# Reading a minibinder interface on a Butyrivibrio PH domain-containing protein

The target is a PH domain-containing protein from Butyrivibrio, and the sequence used here may be just one domain of it.

Target sequence: MKCVMLNGEHLNNWIRNIDSIISSILTELNIDSTEKHICDKKIEYVLMKGEMAISISYTLDKAYDFMVVDANSEKIVYSNTEFGVEPLELSGLINRDMIKIRNEKPYK

Starting design, a 64-residue minibinder: QSPSARRRLRRARLLAMVLNIRRDFGGFGRQSPEEREAILEILRAQADPEDFEEAKAILFRLAQ

Here is the predicted structure of the unmutated complex.
Amino acid sequence: MKCVMLNGEHLNNWIRNIDSIISSILTELNIDSTEKHICDKKIEYVLMKGEMAISISYTLDKAYDFMVVDANSEKIVYSNTEFGVEPLELSGLINRDMIKIRNEKPYK
Amino acid sequence: QSPSARRRLRRARLLAMVLNIRRDFGGFGRQSPEEREAILEILRAQADPEDFEEAKAILFRLAQ
């Protein structure tokens, strides 16, 4: 997948580091089928859980976004955006957001 | 993974891309024609060339 505006050794190292972190937590969550897209200093992973599309992204500027879309209604049903996120925090945030969407149906 | 699962993931990624750009541009209400053109320019810059027409179709479907 290509949409990469900047290349350089630092950017490639950053991509490799972030990919390692996110792939590890997704594996621990038994998620082995994702689509990855890298564009404009952002790395994005998309996966499906039932009829929900889950998008997880992180930018070089340390912005984290977790977005859940109901593929049938085509609406965002959950999101969490965090700024100033260090790479070390990503596993915890992803795990916490994955748990939250399991619990976001209080009305059954 | 199966080819149908790959296509489903790709379509989900394009839907998420369009919705993310709309959210960043100002919300989830009806789009004005001016907003739609601005979103199209962003889509053209972010989507791979082979994905652009599908992403555009999603954008126009959501505008209805």
């Amino acid at each position: 997948m290509k949409c990469v505006m900047l290349n350089g050794e630092h950017l490639n190292n950053w991509i490799r580091n972030i990919d390692s972190i996110i792939s590890s937590i997704l594996t621990e969550l038994n998620i082995d089928s994702t689509e990855k897209h890298i564009c404009d200093k952002k790395i994005e992973y998309v996966l499906m859980k039932g009829e929900m599309a889950i998008s997880i992204s992180y930018t070089l500027d340390k912005a984290y976004d977790f977005m859940v879309v109901d593929a049938n209604s085509e609406k965002i049903v959950y999101s969490n955006t965090e700024f100033g996120v260090e790479p070390l925090e990503l596993s915890g945030l992803i795990n916490r957001d994955m748990i939250k969407i399991r619990n976001e149906k209080p009305y059954k | 993974q199966s080819p149908s699962a790959r296509r489903r993931l790709r379509r989900a990624r394009l839907l998420a891309m369009v919705l993310n750009i709309r959210r960043d541009f100002g919300g989830f209400g009806r789009q004005s024609p001016e907003e739609r053109e601005a979103i199209l320019e962003i889509l053209r810059a972010q989507a791979d060339p082979e994905d652009f027409e599908e992403a555009k179709a999603i954008l126009f479907r959501l505008a209805q």

The site is a face of β-strands and their adjoining loops. The target's Val46, Met48, Ala53, Met67, Val69 and Ile76 form a hydrophobic patch, accompanied by the acidic Glu35, Glu44, Glu51, Asp65 and Glu74. The binder lays its first helix across this face, while its third helix reaches the target's Glu74.

Every structure and outcome here is an in silico prediction from a model of the interface, not a measurement. Each variant is built on, and compared with, the best design so far, called the incumbent. Substitutions always refer to the binder.

## L19K and Q46M

What happens with a lysine at position 19 in the first helix and a methionine at 46 in the second? The result is a large predicted loss, and the model cannot place the binder reliably. The binder's Leu19 rests on the target's Val69 and Ile76, whereas its Gln46 only grazes the surface. A charge on that hydrophobic patch is the likelier problem, although the substitutions are not tested separately.

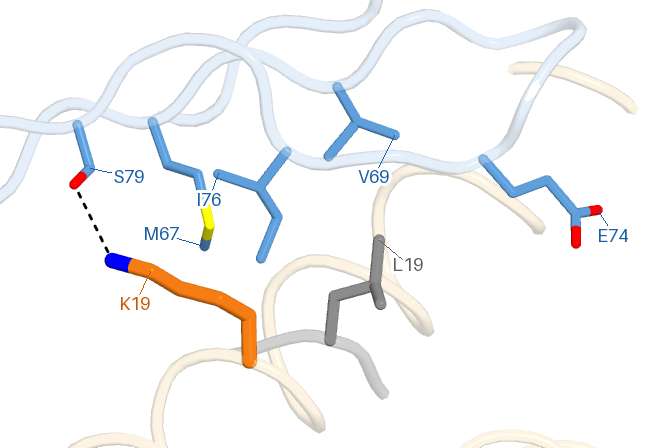
L19K near the target's Val69 and Ile76, with the old side chain gray, the new one orange and target residues blue. Only one of the repeated predictions is pictured each time, with dashes for its possible hydrogen bonds; the description keeps to bonds found in a majority of the models.

## A5S and A16L

Does replacing two first-helix alanines with serine and leucine matter? The pair is predicted to be neutral, so the incumbent stays. Binder position 5 has no lasting contact either way. Leu16 reaches much further than alanine, meeting the target's Val46, Ala53, Ile54, Ser55, Met67 and Val69, while the binder's Arg10 loses a backbone hydrogen bond to the target's Glu35. More contact does not automatically improve a prediction.

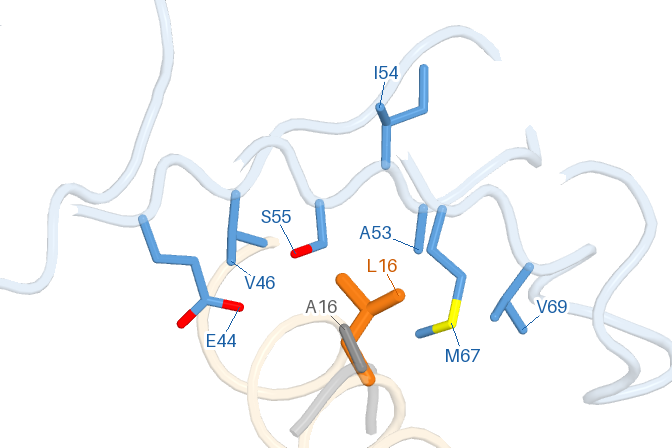
A16L among the target's Val46, Ala53, Ser55, Met67 and Val69.

## R6A, L9I and L15M

How does the first helix take an arginine removal and two hydrophobic swaps? The predicted effect is strongly negative, with no dependable bound arrangement. In the incumbent, Arg6 only brushes the target's Glu35, but Leu9 lies against the target's Ser33, Thr34, Leu47 and Met48, and Leu15 against its Val69 and Glu74. Side-chain shape may matter at either leucine, but no single substitution can be blamed.

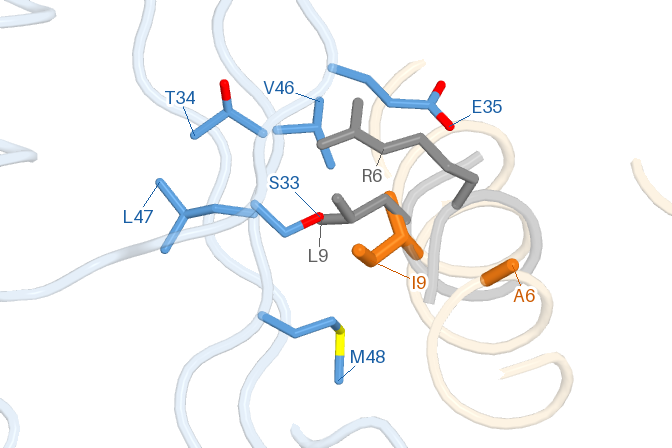
L9I and R6A beside the target's Thr34, Glu35, Leu47 and Met48.

## L15S

What does serine alone do at position 15? It is predicted to destabilize the complex severely, and the model finds no convincing placement. Serine is short and polar, so it probably cannot cover the target's Val69 and Glu74 as leucine does. Because this substitution comes alone, it marks the binder's Leu15 as important.

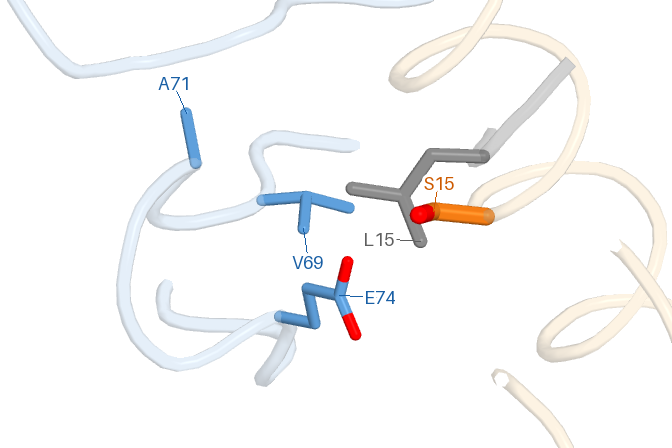
L15S facing the target's Val69, Ala71 and Glu74.

## A45R and L62R

What do arginines in the second and third helices bring? They bring a predicted loss. The binder's Arg45 merely skims the target's Cys39 and Asp40, and Arg62 gives up the contact that Leu62 makes with the target's Glu74. That lost packing may explain the result, and neither arginine forms a salt bridge to compensate.

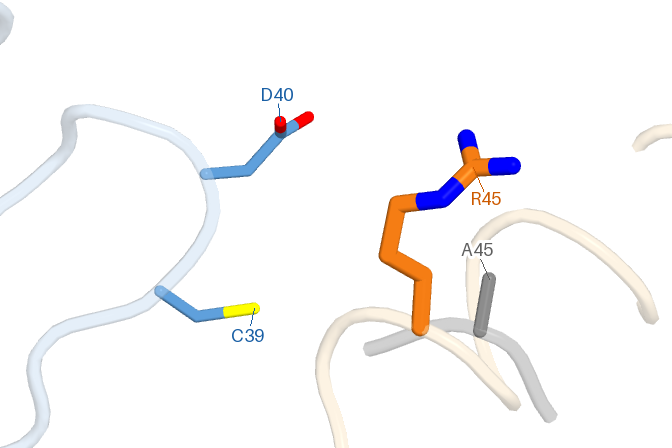
A45R near the target's Cys39 and Asp40.

## Q1N and A16I

How does isoleucine at 16 fare alongside asparagine at the N-terminus? The pair gives a predicted gain and becomes the incumbent. The binder's Asn1, like the glutamine before it, hardly reaches the target's Ser33. Ile16 settles against the target's Val46, Ala53 and Ser55, where alanine makes little contact, although the binder's Arg10 again loses its backbone hydrogen bond.

Ile16 is the more plausible contributor. Since the leucine variant is neutral, isoleucine's compact, branched shape may count for more than added bulk.

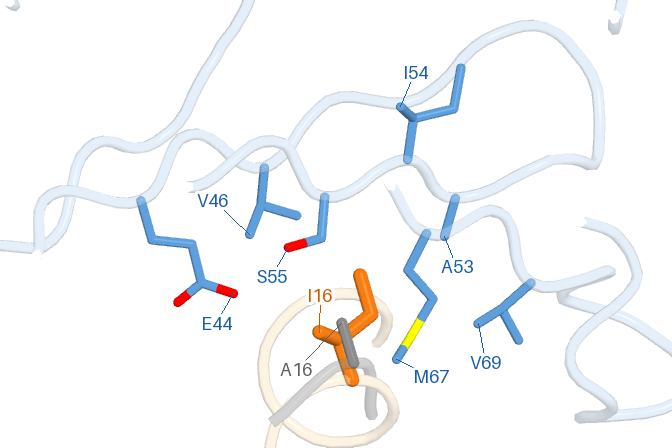
A16I against the target's Val46, Ala53 and Ser55.

## N20K

What about a lysine one helical turn further along? It is predicted to stabilize the complex and is carried forward. The binder's Asn20 only grazes the target's Glu44 and Met67. Lys20 forms salt bridges with the target's Glu44 and Asp65, hydrogen-bonds to its Ser55 and lies along its Met67. A long chain with a positive tip seems to suit this spot, outweighing the lost contact between the binder's Phe28 and the target's Ile76.

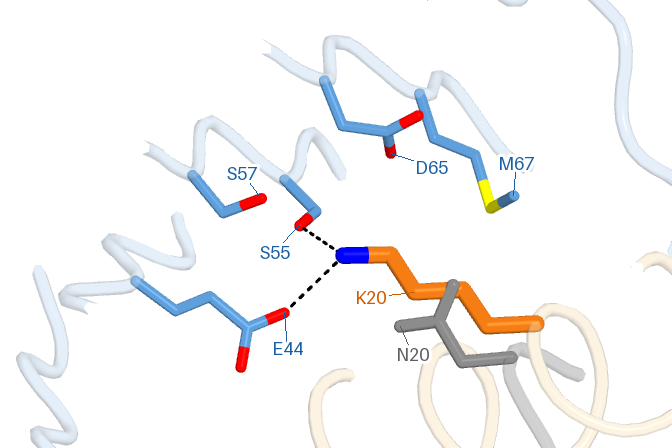
N20K among the target's Glu44, Ser55, Asp65 and Met67.

## R13K, R23D and Q46F

What follows when two arginines become lysine and aspartate, and position 46 becomes phenylalanine? The combination is predicted to be deleterious. The binder's Lys13 still meets the target's Val46 but lacks arginine's salt bridge to Glu35 and contact with His37. Asp23 forfeits the salt bridge to the target's Asp65, which the binder's Lys20 also loses, and Phe46 makes no lasting contact. The missing charge pairs are a likely cause.

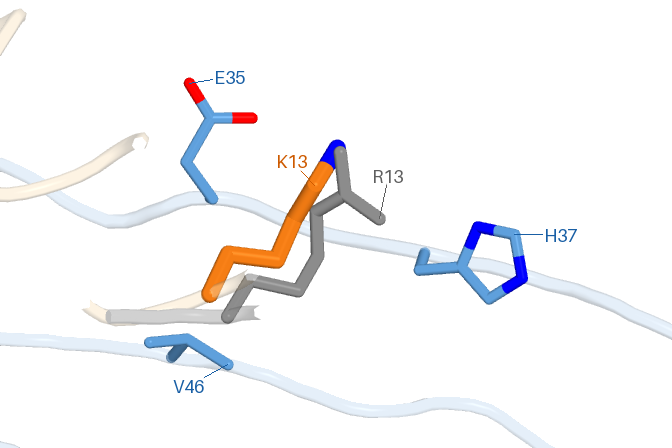
R13K beside the target's Glu35, His37 and Val46.

## I16M, R23E and R44F

How do methionine at 16, glutamate at 23 and phenylalanine at 44 combine? They produce a large predicted loss. The binder's Met16 spreads further than isoleucine, adding the target's Ile54, Met67 and Val69, while binder position 44 stays out of the interface. Glu23 leans on the target's Ile76, abandoning arginine's links to Asp65, Met67 and Ser79. An acid near the target's Asp65 is again suspect, though the other substitutions may contribute.

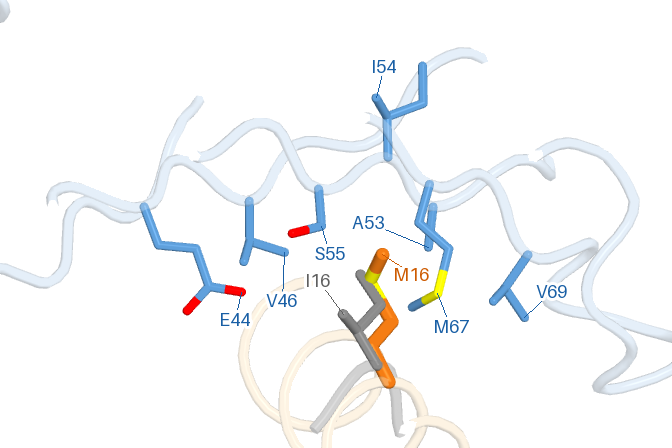
I16M amid the target's Val46, Ala53, Ile54, Met67 and Val69.

## R13W, A45Y and D48W

What do aromatic rings at 13, 45 and 48 achieve? The predicted effect is negative. The binder's Trp13 keeps contact with the target's His37 and Val46 and hydrogen-bonds to its Glu44, but cannot form arginine's salt bridge with Glu35, which the binder's Arg10 takes up. Tyr45 skims the target, and Trp48 reaches the target's Lys2. These new contacts apparently do not make up for what is replaced.

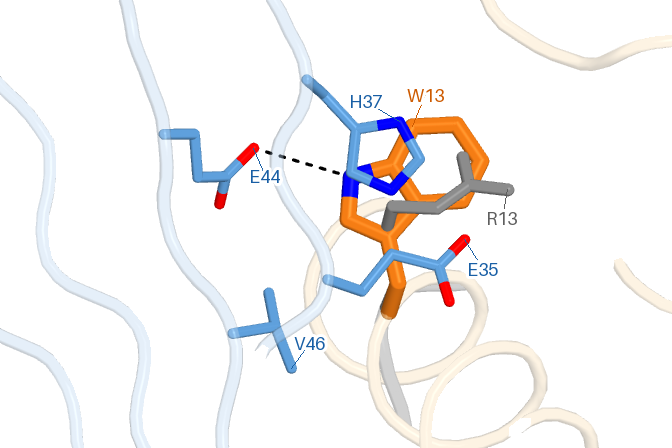
R13W near the target's Glu35, His37, Glu44 and Val46.

## R30P and Q46R

Do a loop proline and a second-helix arginine shift the balance? The pair is predicted to be neutral and is not kept. Binder position 30 is clear of the target before and after, and Arg46 loses only glutamine's faint touch on the target's Cys3, so the interface has little to respond to.

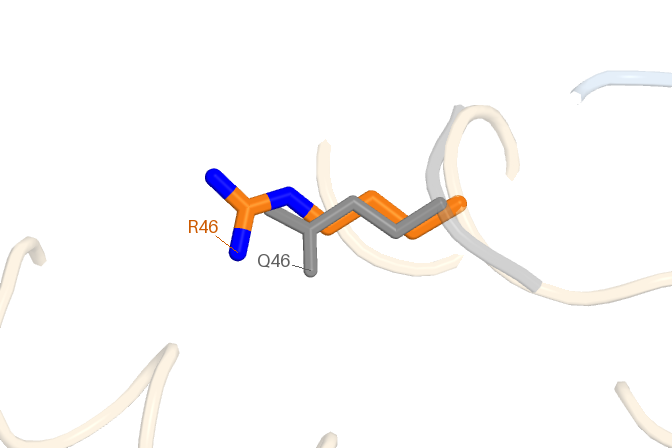
Q46R, with no target residue near enough to be drawn.

## L19H, Q46R and A47L

What happens with histidine at 19, arginine at 46 and leucine at 47? The variant is predicted to be beneficial, and all three substitutions enter the incumbent. The binder's His19 preserves leucine's contacts with the target's Val69 and Ile76, adds Met67 and hydrogen-bonds to the backbone of Glu74. Arg46 and Leu47 make no lasting contact. Elsewhere, the binder's Arg11 engages the target's Ala71 backbone and Glu74, while its Arg13 and Ile16 leave the target's Val46.

His19 is the likeliest source of the predicted gain, though it is not isolated. Unlike lysine, its largely uncharged ring can both cover a hydrophobic surface and offer a hydrogen bond.

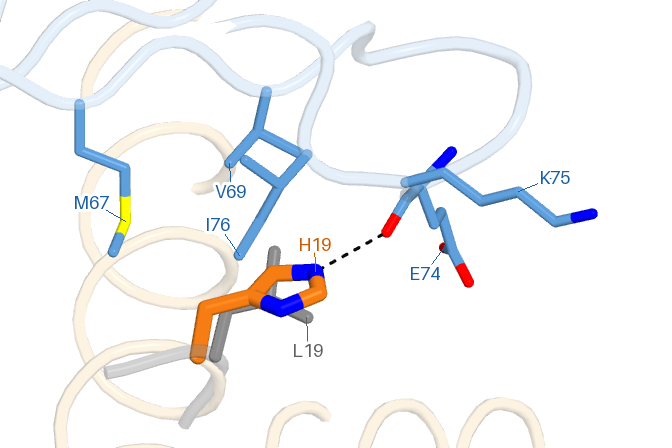
L19H beside the target's Met67, Val69, Glu74 and Ile76.

## R11P and L14N

How does the first helix respond to proline at 11 and asparagine at 14? A predicted loss follows. The binder's Pro11 has neither arginine's hydrogen bond to the target's Ala71 backbone nor its salt bridge with Glu74, and position 14 stays clear of the target. The binder's Ala12, Leu15 and Leu62 also lose contacts, perhaps because proline distorts the helix.

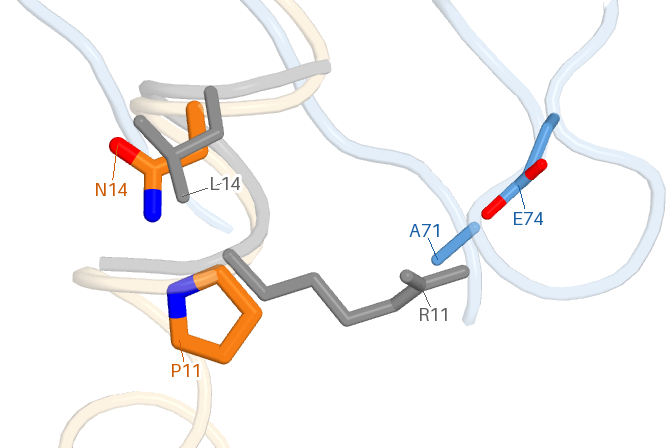
R11P near the target's Ala71 and Glu74.

## I16M

What does methionine at 16 do by itself? It is predicted to destabilize the complex. The binder's Met16 retains isoleucine's contacts with the target's Ala53, Ser55, Met67 and Val69 and adds Ile54. However, the binder's Ala12 parts from the target's Ala53, and its Leu15 from the target's Ala71. The longer, more flexible chain may hold its neighbors slightly off the surface.

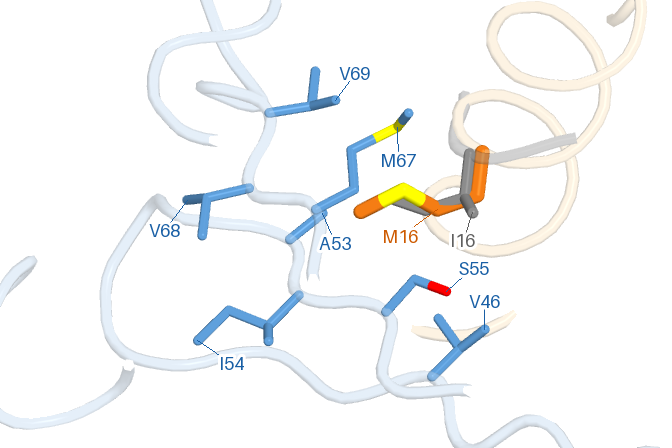
I16M facing the target's Ala53, Ile54, Ser55, Met67 and Val69.

## A12P, R13E and L15K

What comes of proline, glutamate and lysine in the middle of the first helix? The predicted effect is strongly negative, and no reliable complex emerges. In the incumbent, Ala12 sits against the target's Met48 and Ala53, Arg13 pairs with its Glu35, and Leu15 covers its Val69, Ala71 and Glu74. A helix kink, charge repulsion or a charge on hydrophobic surface could each be responsible.

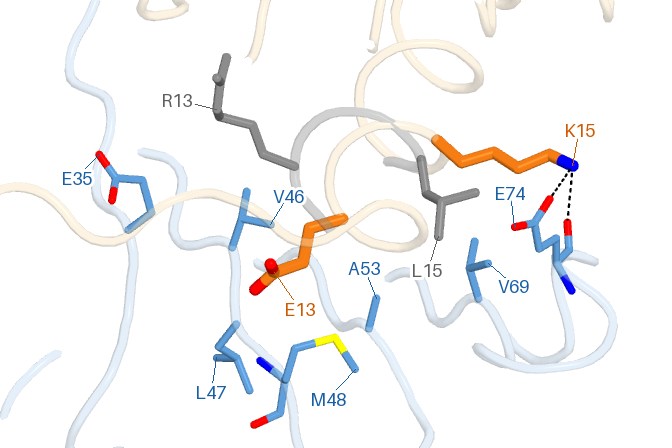
R13E and L15K near the target's Glu35, Val69 and Glu74.

## R10N, K20H and I58Y

How do asparagine at 10, histidine at 20 and tyrosine at 58 compare with the incumbent? Together they are predicted to be deleterious. The binder's His20 hydrogen-bonds to the target's Asp65 and still meets Met67, but lacks lysine's salt bridges and its bond to Ser55, probably the main cost. Asn10 stays marginal. Tyr58 leans on the target's Glu74, while the binder's Arg11 loses its hold on that residue and on Ala71.

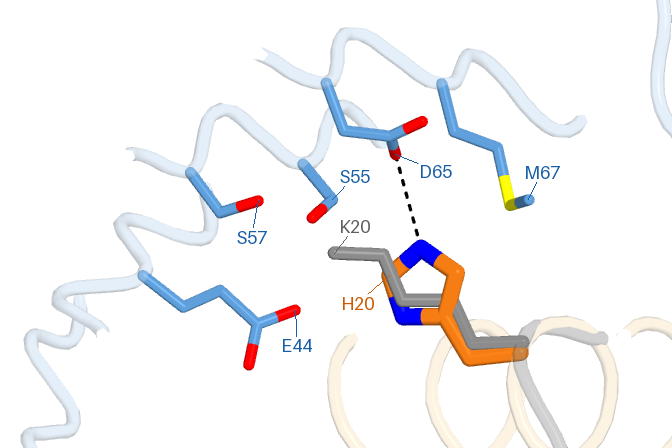
K20H among the target's Glu44, Ser55, Asp65 and Met67.

## I16Y

What does tyrosine do at position 16? The outcome is a predicted loss. The binder's Tyr16 hydrogen-bonds to the target's Glu44 and keeps Ser55 and Met67, but leaves Ala53 and Val69. The binder's Lys20 loses its links to the target's Glu44 and Ser55, and its Arg13 no longer pairs with the target's Glu35. The bulky ring appears to compete with its neighbors.

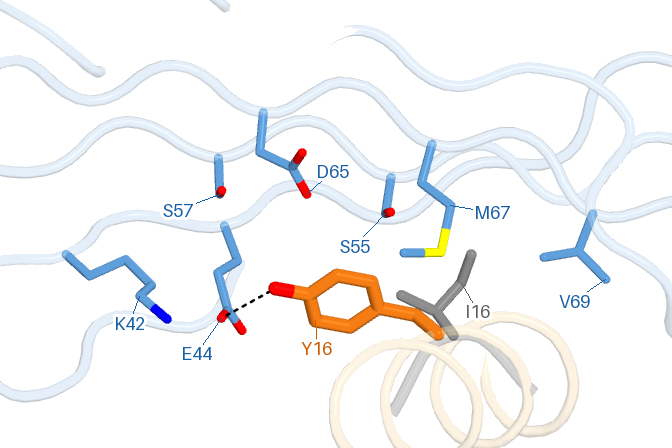
I16Y near the target's Glu44, Ser55, Met67 and Val69.

## The final design

The best design overall carries Q1N, A16I, L19H, N20K, Q46R and A47L. It shows a large predicted gain over the start, and its interface is modelled with confidence.

Final sequence: NSPSARRRLRRARLLIMVHKIRRDFGGFGRQSPEEREAILEILRARLDPEDFEEAKAILFRLAQ

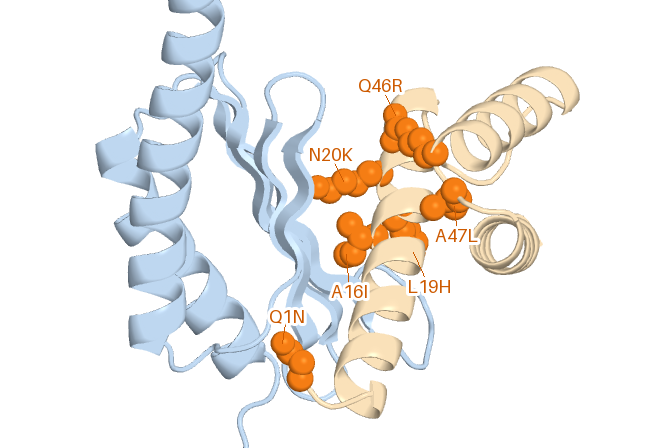
The whole final complex, with the target pale blue, the binder pale orange and side chains that differ from the start as orange spheres.

## What this target wants

The predictions favor a helix that covers the target's hydrophobic patch and presents positive charges to the acids around it. At the center, they favor the binder's Leu15 over the target's Val69, a compact Ile16 against its Ala53 and Met67, and a side chain at 19 that can cover Val69 and Ile76, with histidine adding a backbone hydrogen bond. The binder's Leu9 and Ala12 extend this packing, though neither is tested alone.

Among the charges, the binder's Lys20 has the clearest support, bridging the target's Glu44 and Asp65. The predictions also favor keeping Arg11 for the target's Glu74, Arg13 for its Glu35 and Arg23 for its Asp65. The binder's Arg8 pairs with the target's Glu51 and its Arg61 with Glu74, but neither is varied. Its Leu62 adds packing against the target's Glu74.

The predictions disfavor serine at binder position 15 and methionine or tyrosine at 16. On evidence from combined substitutions, they also argue against lysine at 15 or 19, acids at 13 or 23, and proline within the binding helix.